Minibinder swaps against a Pseudomonadota hydrogenase maturation protease

A leucine on one of the protease's helices marked this site, and in the starting model, side chains from two binder helices and a loop gathered around it. The binder was a 79-residue minibinder, and each mutant was built on the running best and compared with it. All structures, and all gains, losses and ties reported here, were computed rather than measured.

Target sequence: MTGRGTLIVGVGNRDRGDDAVGCVVAAALAGRVPAGVACIDHDGEPLGLMACWEGAARVVLVDAVASGAAPGHIVRYDLAREPLPADVAPCSTHAVGLPQAVELARVLGRLPPAIRFIGVEGAAFDAGRGLSPPVGEAAEAVVTEILAGLG

Starting binder: QEEEEERERLAEAYKEVFDILLDFREFLRSYPGEDEGIMKKEYEKYKKKLRELSRDFSKKHREILFRLYEEIYDLFRNQ

Folding the sequences together gives this model.
């Protein structure tokens, strides 16, 4: 158990185009974050996410979304203070149910005291492709934002 | 394709599982617990629903699910 540390979770599938954005952000942060910060990949399965964030003091979830907004558009939710809207559409089917999982964790007192969701609108999810250009630019912006927030 | 349909069924199952857990927590919070027979029947009813919905989950994820279910129950039942 990481205890009081910060956990950055890159959610997604590394092999599915823009669905890799969370993984790309987590990989770019690895080795650049201060001591006490862990960066991991996760497929977005909500039961596993609840287990992995338990005990953390701060969590940042980074994932691709598919809501019809312009590719590379970034949405941000402070989950300590607001629910994740039910109509936020994570690209991974494994992340379906995340809004309900967050609310369950909240009512059970198991939600980290600081937890944020950063969503990046994807354009293309075809296998074997890297990030589309606007999603790649958004990923760089998210990396910068997270590093600035760490200190 | 059949693989796509299986992914859609799994996604729906996760959504329903979390809805069931929230419903169960609400039942426990609102029910005074004066009739242990009713409580036991509702516990088994919710558990059966979760078992059916999670049949295609991995063994690891089913274990996490049912541990969480028991923790919810224990939290509200003083057991």
């Amino acid at each position: 158990m990481t205890g009081r540390g910060t956990l950055i979770v890159g959610v997604g599938n590394r092999d599915r185009g823009d669905d890799a954005v969370g993984c790309v952000v987590a990989a770019a942060l690895a080795g650049r974050v201060p001591a006490g910060v862990a960066c991991i990949d996760h497929d977005g399965e909500p039961l596993g996410l609840m287990a992995c964030w338990e005990g953390a003091a701060r969590v940042v979830l980074v994932d691709a979304v598919a809501s019809g907004a312009a590719p590379g558009h970034i949405v941000r939710y402070d989950l300590a203070r607001e629910p994740l809207p039910a109509d936020v559409a994570p690209c991974s089917t494994h992340a379906v149910g995340l809004p309900q999982a967050v609310e369950l964790a909240r009512v059970l007192g198991r939600l980290p005291p600081a937890i944020r969701f950063i969503g990046v609108e994807g354009a293309a999810f075809d296998a074997g492709r890297g990030l589309s250009p606007p999603v790649g630019e958004a990923a760089e912006a998210v990396v910068t934002e997270i590093l600035a927030g760490l200190g | 394709q059949e693989e796509e349909e299986e992914r859609e069924r799994l996604a729906e199952a996760y959504k329903e599982v979390f809805d069931i857990l929230l419903d169960f927590r609400e039942f426990l919070r609102s029910y005074p617990g004066e009739d242990e027979g009713i409580m036991k029947k509702e516990y088994e009813k919710y558990k059966k629903k979760l078992r059916e919905l999670s049949r295609d989950f991995s063994k690891k994820h089913r274990e996490i699910l049912f541990r969480l279910y028991e923790e919810i129950y224990d939290l509200f039942r003083n057991q």

The first mutant swapped Y to N at position 14, and the predicted verdict was an impaired binder. On binder helix 1, Y14 had hydrogen-bonded to the target's E45 and rested against E45, P46 and L47. The mutant could not be placed reliably. Asparagine can donate a hydrogen bond, but it probably lacked the reach and ring surface needed here.

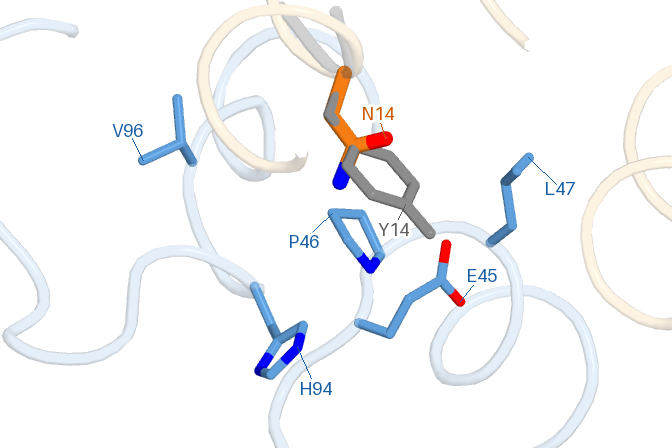
Y to N at position 14, overlaid on the earlier pose near target E45, P46 and L47, with the old side chain gray, the new one orange and target residues blue. The close-ups each come from a single predicted structure, whose polar contacts are dashed; the text counts only contacts that most of the models share.

Carrying F to Y at position 18 and L to E at position 65, the modelled complex appeared less stable than the running best. F18 had nestled among the target's P46, L47, M50, Q100, A101 and L104, while L65, on helix 3, touched L47. The mutant's placement was uncertain. Both swaps brought polar groups to largely nonpolar surface, and either could have been responsible.

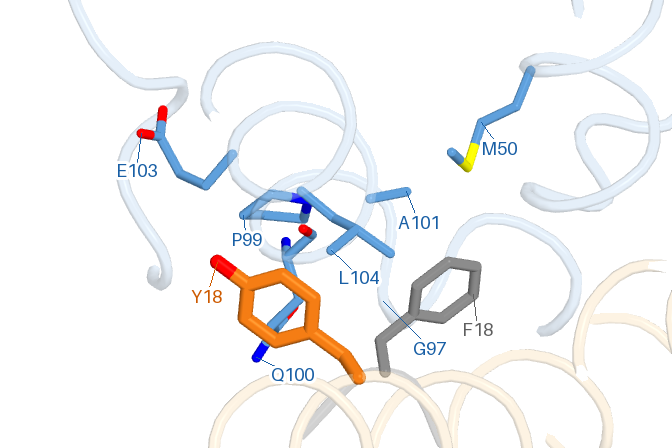
F to Y at position 18, overlaid on the earlier pose near target M50, Q100, A101 and L104.

With L to F at position 22 and H to N at position 61, predicted affinity improved. L22 had reached only the target's L104, whereas F22 spread across Q100, E103 and L104. N61, on helix 3, lay against target E45 as the histidine had. The broader ring was a plausible source of the gain, although the swaps were not separated. Both were carried forward.

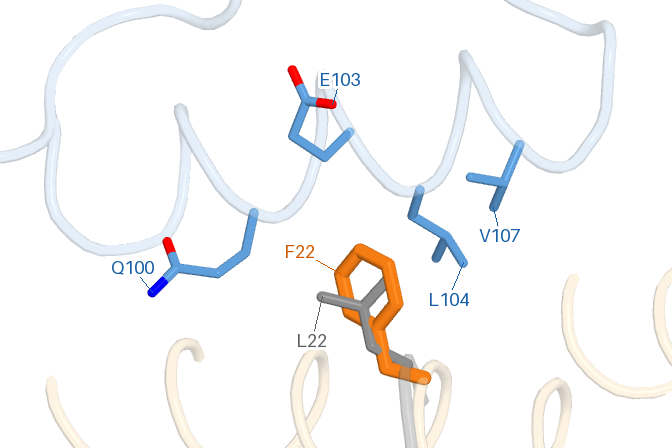
L to F at position 22, beside target Q100, E103, L104 and V107.

For I to A at position 20, the computed verdict was an improved binder, and the swap was kept. Neither side chain at this helix 1 position made lasting contact with the target, so the contacts did not explain the gain.

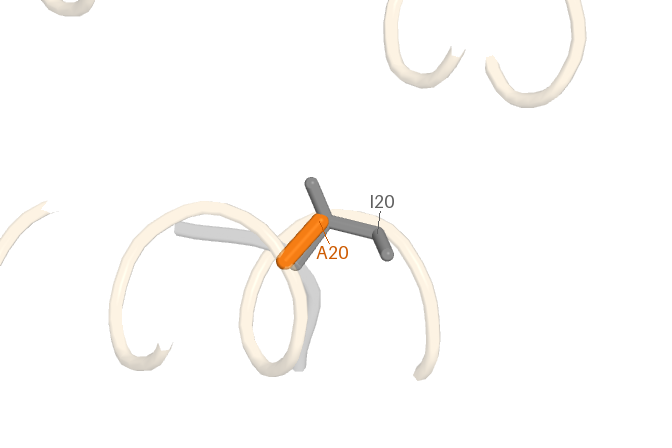
I to A at position 20, with no target residue near enough to draw.

With F to L at position 18 and F to I at position 57, the modelled complex appeared far less stable than the running best. F18 had occupied the patch between the target's P46 and L104, and F57, in a binder loop, had leaned on L47. No trustworthy pose emerged. Both replacements were hydrophobic, which suggested that size or ring shape also mattered at one or both positions.

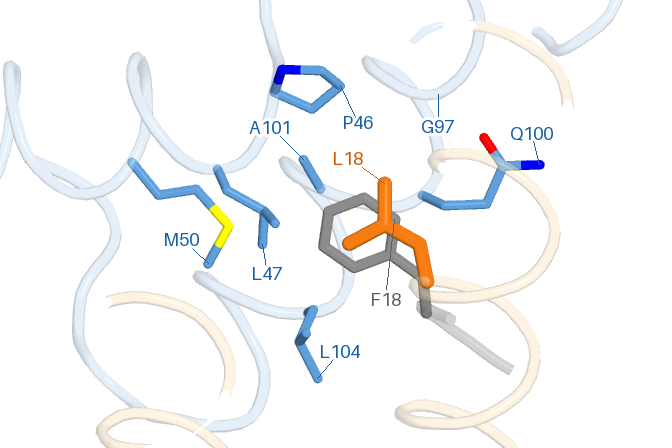
F to L at position 18, among target P46, L47, M50, Q100, A101 and L104.

For L to K at position 75, predicted affinity rose, and this mutant became the running best. L75, on helix 3, had made no persistent target contact, and K75 only grazed the target's L108. Elsewhere, binder R25 gained contact with L108 and binder L68 with target R110. Lysine suits a partly exposed position, and the benefit may have come from those neighbours settling closer.

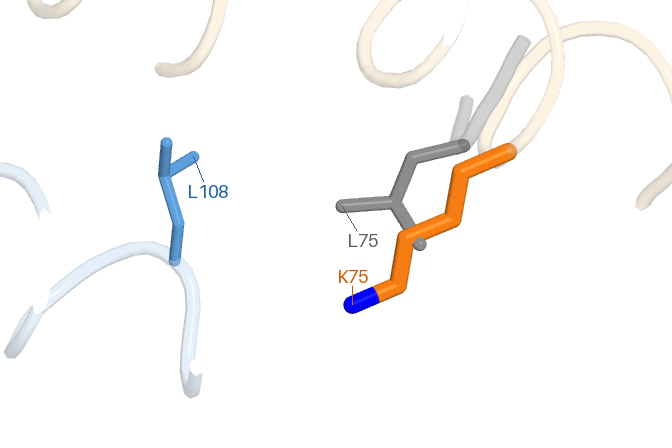
L to K at position 75, near target L108.

The R to K mutant at position 67 was predicted to be a roughly equivalent binder and was not kept. The swap preserved the positive charge on helix 3, and neither side chain engaged the target consistently in this comparison.

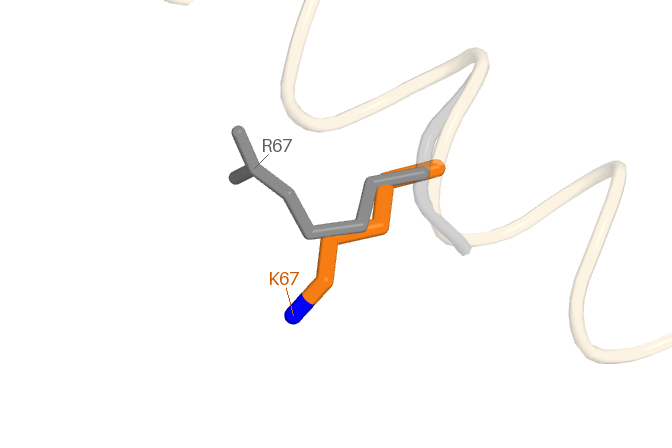
R to K at position 67, with no target residue close enough to show.

Carrying R to E at position 7, the modelled complex appeared about as stable as the running best. R7, early in helix 1, had brushed the target's T93 and V96. E7 brushed R16 and T93, while binder F22 registered a contact with target E103. An acid near R16 might have helped, but the contact was probably too light to matter. R7 stayed.

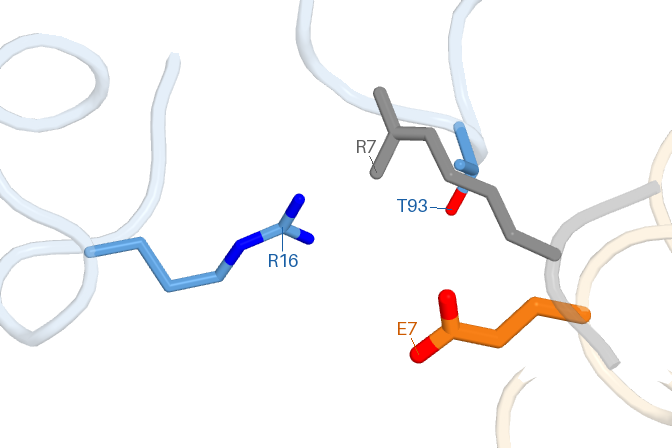
R to E at position 7, near target R16 and T93, with the old binder overlaid on the new pose.

For I to Q at position 64, predicted affinity declined. From helix 3, I64 had covered the target's L47 and A51. Q64 held no lasting contact, and the binder adopted a different pose. A polar amide was probably a poor partner for those nonpolar side chains, so I64 remained.

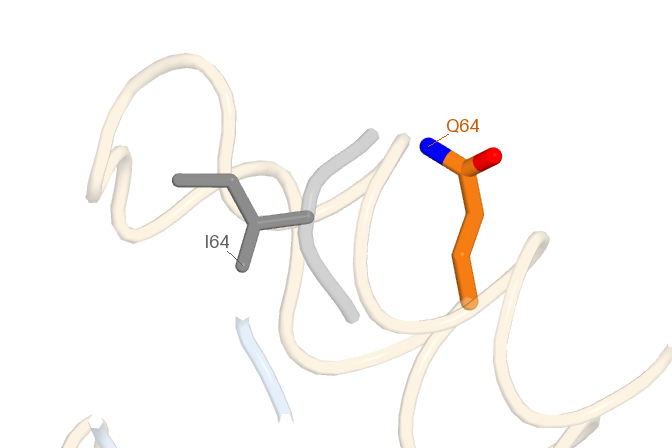
I to Q at position 64, with the old binder overlaid on the new pose and no target residue in drawing range.

The mutant with R to A at position 7 and N to D at position 61 was predicted to be a severely impaired binder. R7 had been peripheral, but N61 hydrogen-bonded to the target's E45 in the running best. The mutant had no dependable placement. Aspartate would replace a hydrogen-bond donor with a negative charge facing E45, making it the likelier cause, though neither swap was tested alone.

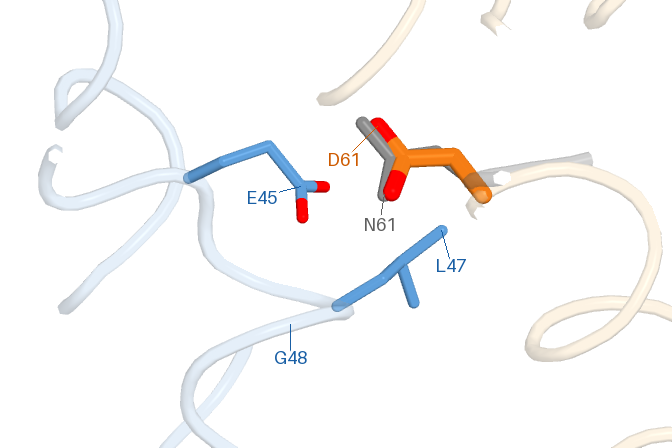
N to D at position 61, beside target E45, L47 and G48.

Carrying A to V at position 11, the modelled complex appeared much less stable than the running best. A11 had sat against the target's V96, which V11 only skimmed. Farther along helix 1, L21 lost target L104, F22 lost V107, and R25 lost a hydrogen bond to the V107 backbone. Contacts gained by binder F22, L68 and E71 with target E103, M50 and R110, respectively, did not compensate. The branched side chain may have nudged the helix out of its close fit.

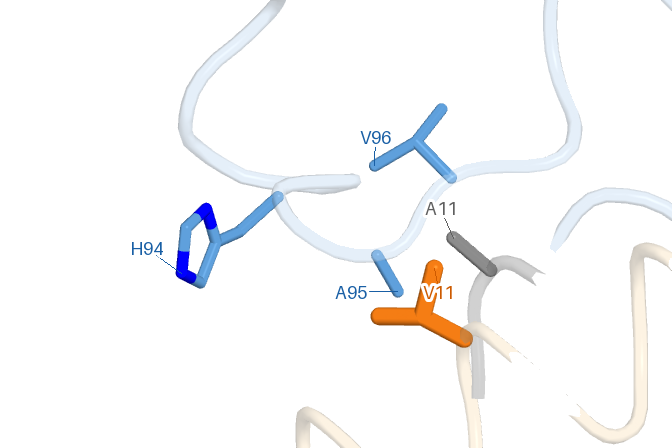
A to V at position 11, beside target H94, A95 and V96.

With F to R at position 18 and I to P at position 64, predicted affinity fell steeply. F18 had filled its mostly nonpolar patch and I64 had covered the target's L47 and A51, but the mutant could not be positioned with confidence. Burying a charge and putting proline in a helix are both costly, so either swap might have sufficed.

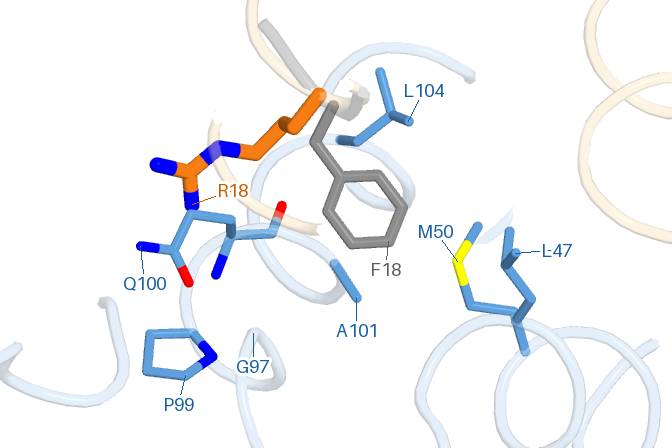
F to R at position 18, overlaid on the earlier pose near target L47, M50, Q100, A101 and L104.

For F to L at position 57 with E to A at position 71, the computed verdict was a greatly impaired binder. F57 had rested on the target's L47, and E71, on helix 3, had formed a salt bridge with target R110. The shorter replacements kept only glancing contact with those partners. Nonpolar packing and a charge pair were lost together, leaving their shares unknown.

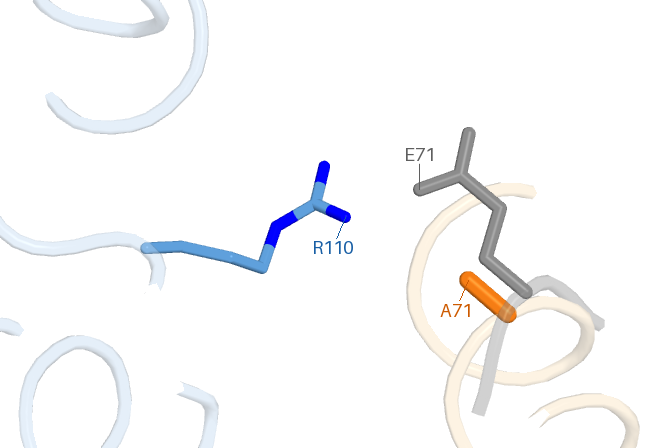
E to A at position 71, near target R110.

Carrying I to M at position 64, the modelled complex appeared more stable than the running best, and the swap was retained. M64 kept the target's L47 and A51 and also reached M50. Binder F22 picked up target E103, N61 picked up L47, and L68 picked up M50. Meanwhile, binder F18, L21 and F22 lost L47, L104 and V107, respectively. Methionine probably suited the spot by adding flexible reach while staying nonpolar, unlike glutamine.

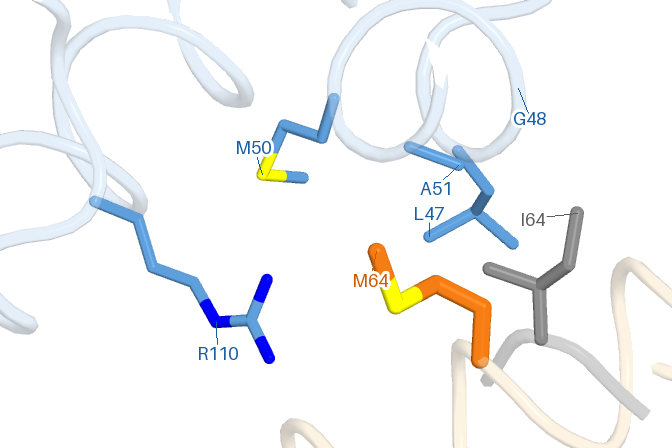
I to M at position 64, beside target L47, M50 and A51.

For F to Q at position 22, predicted affinity dropped sharply. F22 had lain across the target's Q100, E103 and L104, whereas Q22 found no stable partner. Binder K75 traded its contact with target L108 for a hydrogen bond to the V107 backbone. The loss suggested that this stretch needed nonpolar cover despite its polar residues, whose carbon stems can support a ring.

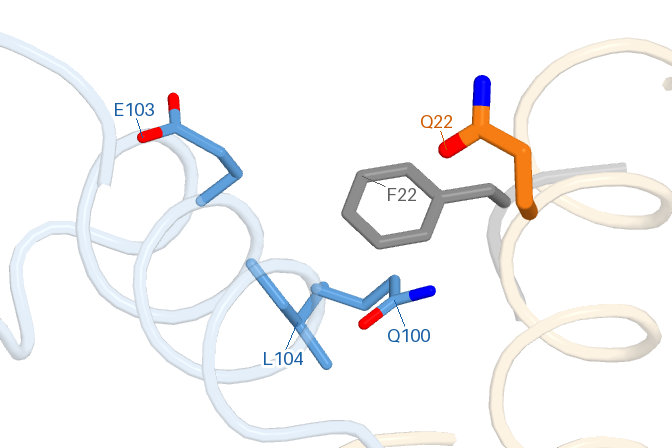
F to Q at position 22, near target Q100, E103 and L104.

The R to W mutant at position 25 was predicted to be a badly impaired binder. Both side chains touched the target's V107. Binder K15 and F18 gained contact with V96 and L47, respectively, but on helix 3, M64 lost target M50, and L68 and E71 lost L108. The rigid, bulky indole may have shifted the binder at that helix's expense.

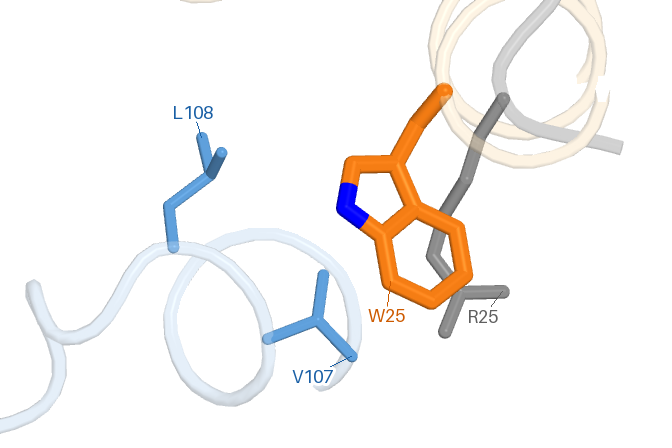
R to W at position 25, beside target V107 and L108.

With K to L at position 15 and R to M at position 25, the modelled complex appeared more stable than the running best, and both swaps were kept. K15 had lacked a consistent partner, whereas L15 settled against the target's V96. M25 maintained the contact with V107, and binder K75 lost L108. Leucine plausibly added nonpolar cover, and methionine, like arginine, was slimmer and more flexible than tryptophan. Neither swap could be credited alone.

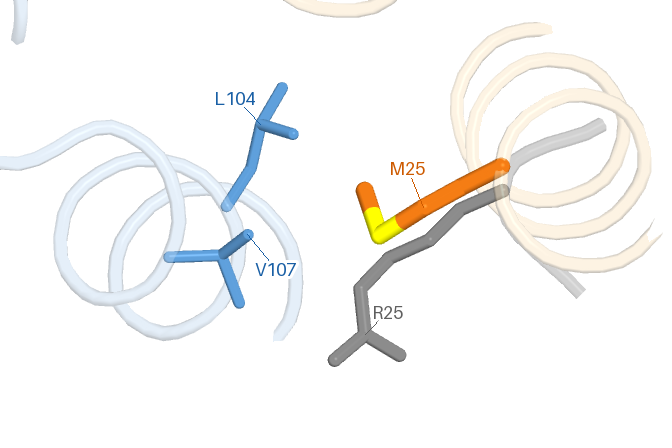
R to M at position 25, beside target L104 and V107.

That mutant was the overall best, with a confidently modelled interface and far better predicted binding than the start. It carried L15, A20, F22, M25, N61, M64 and K75.

Final binder: QEEEEERERLAEAYLEVFDALFDFMEFLRSYPGEDEGIMKKEYEKYKKKLRELSRDFSKKNREMLFRLYEEIYDKFRNQ

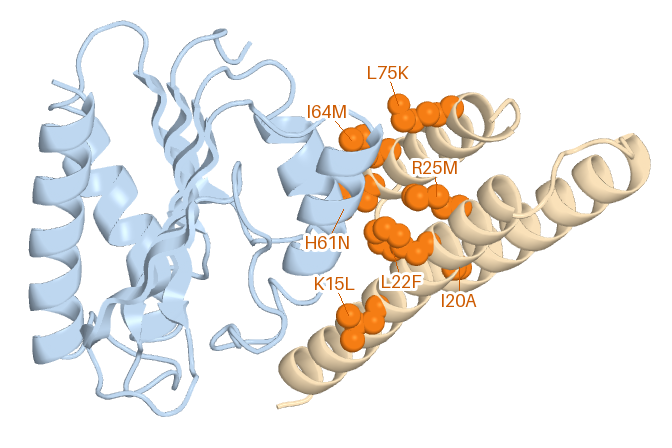
The final complex, with the target pale blue, the binder pale orange and side chains that differ from the start as orange spheres.

For this target, the predictions favored broad nonpolar cover from binder helices 1 and 3. Helix 1 did best with a small alanine at 11 against target V96, tyrosine at 14 against E45, P46 and L47, and phenylalanine at 22 over E103 and L104. F18, between target P46 and L104, looked central, although it was only ever changed alongside another residue. Leucine at 15 and methionine at 25 were favored as a pair, covering V96 and V107.

On helix 3, the predictions favored flexible, nonpolar methionine at 64 over target L47, M50 and A51. Binder F57, in the loop, added cover on L47, while L68, I72 and F76 extended it toward L104, V107 and L108. The final model also paired binder N61 with target E45 by a hydrogen bond, and binder E71 and R67 with target R110 and E54 by salt bridges, though R67 could become lysine with little predicted effect. Position 7 tolerated either charge, and A20 and K75 helped with little or no direct contact.

The predictions argued against added bulk at 11, tryptophan at 25, a short side chain at 14, and glutamine at 22 or 64. With less certainty, because the swaps came in pairs, they also disfavored replacing F18, F57 or E71, an acid at 61 or 65, and proline at 64.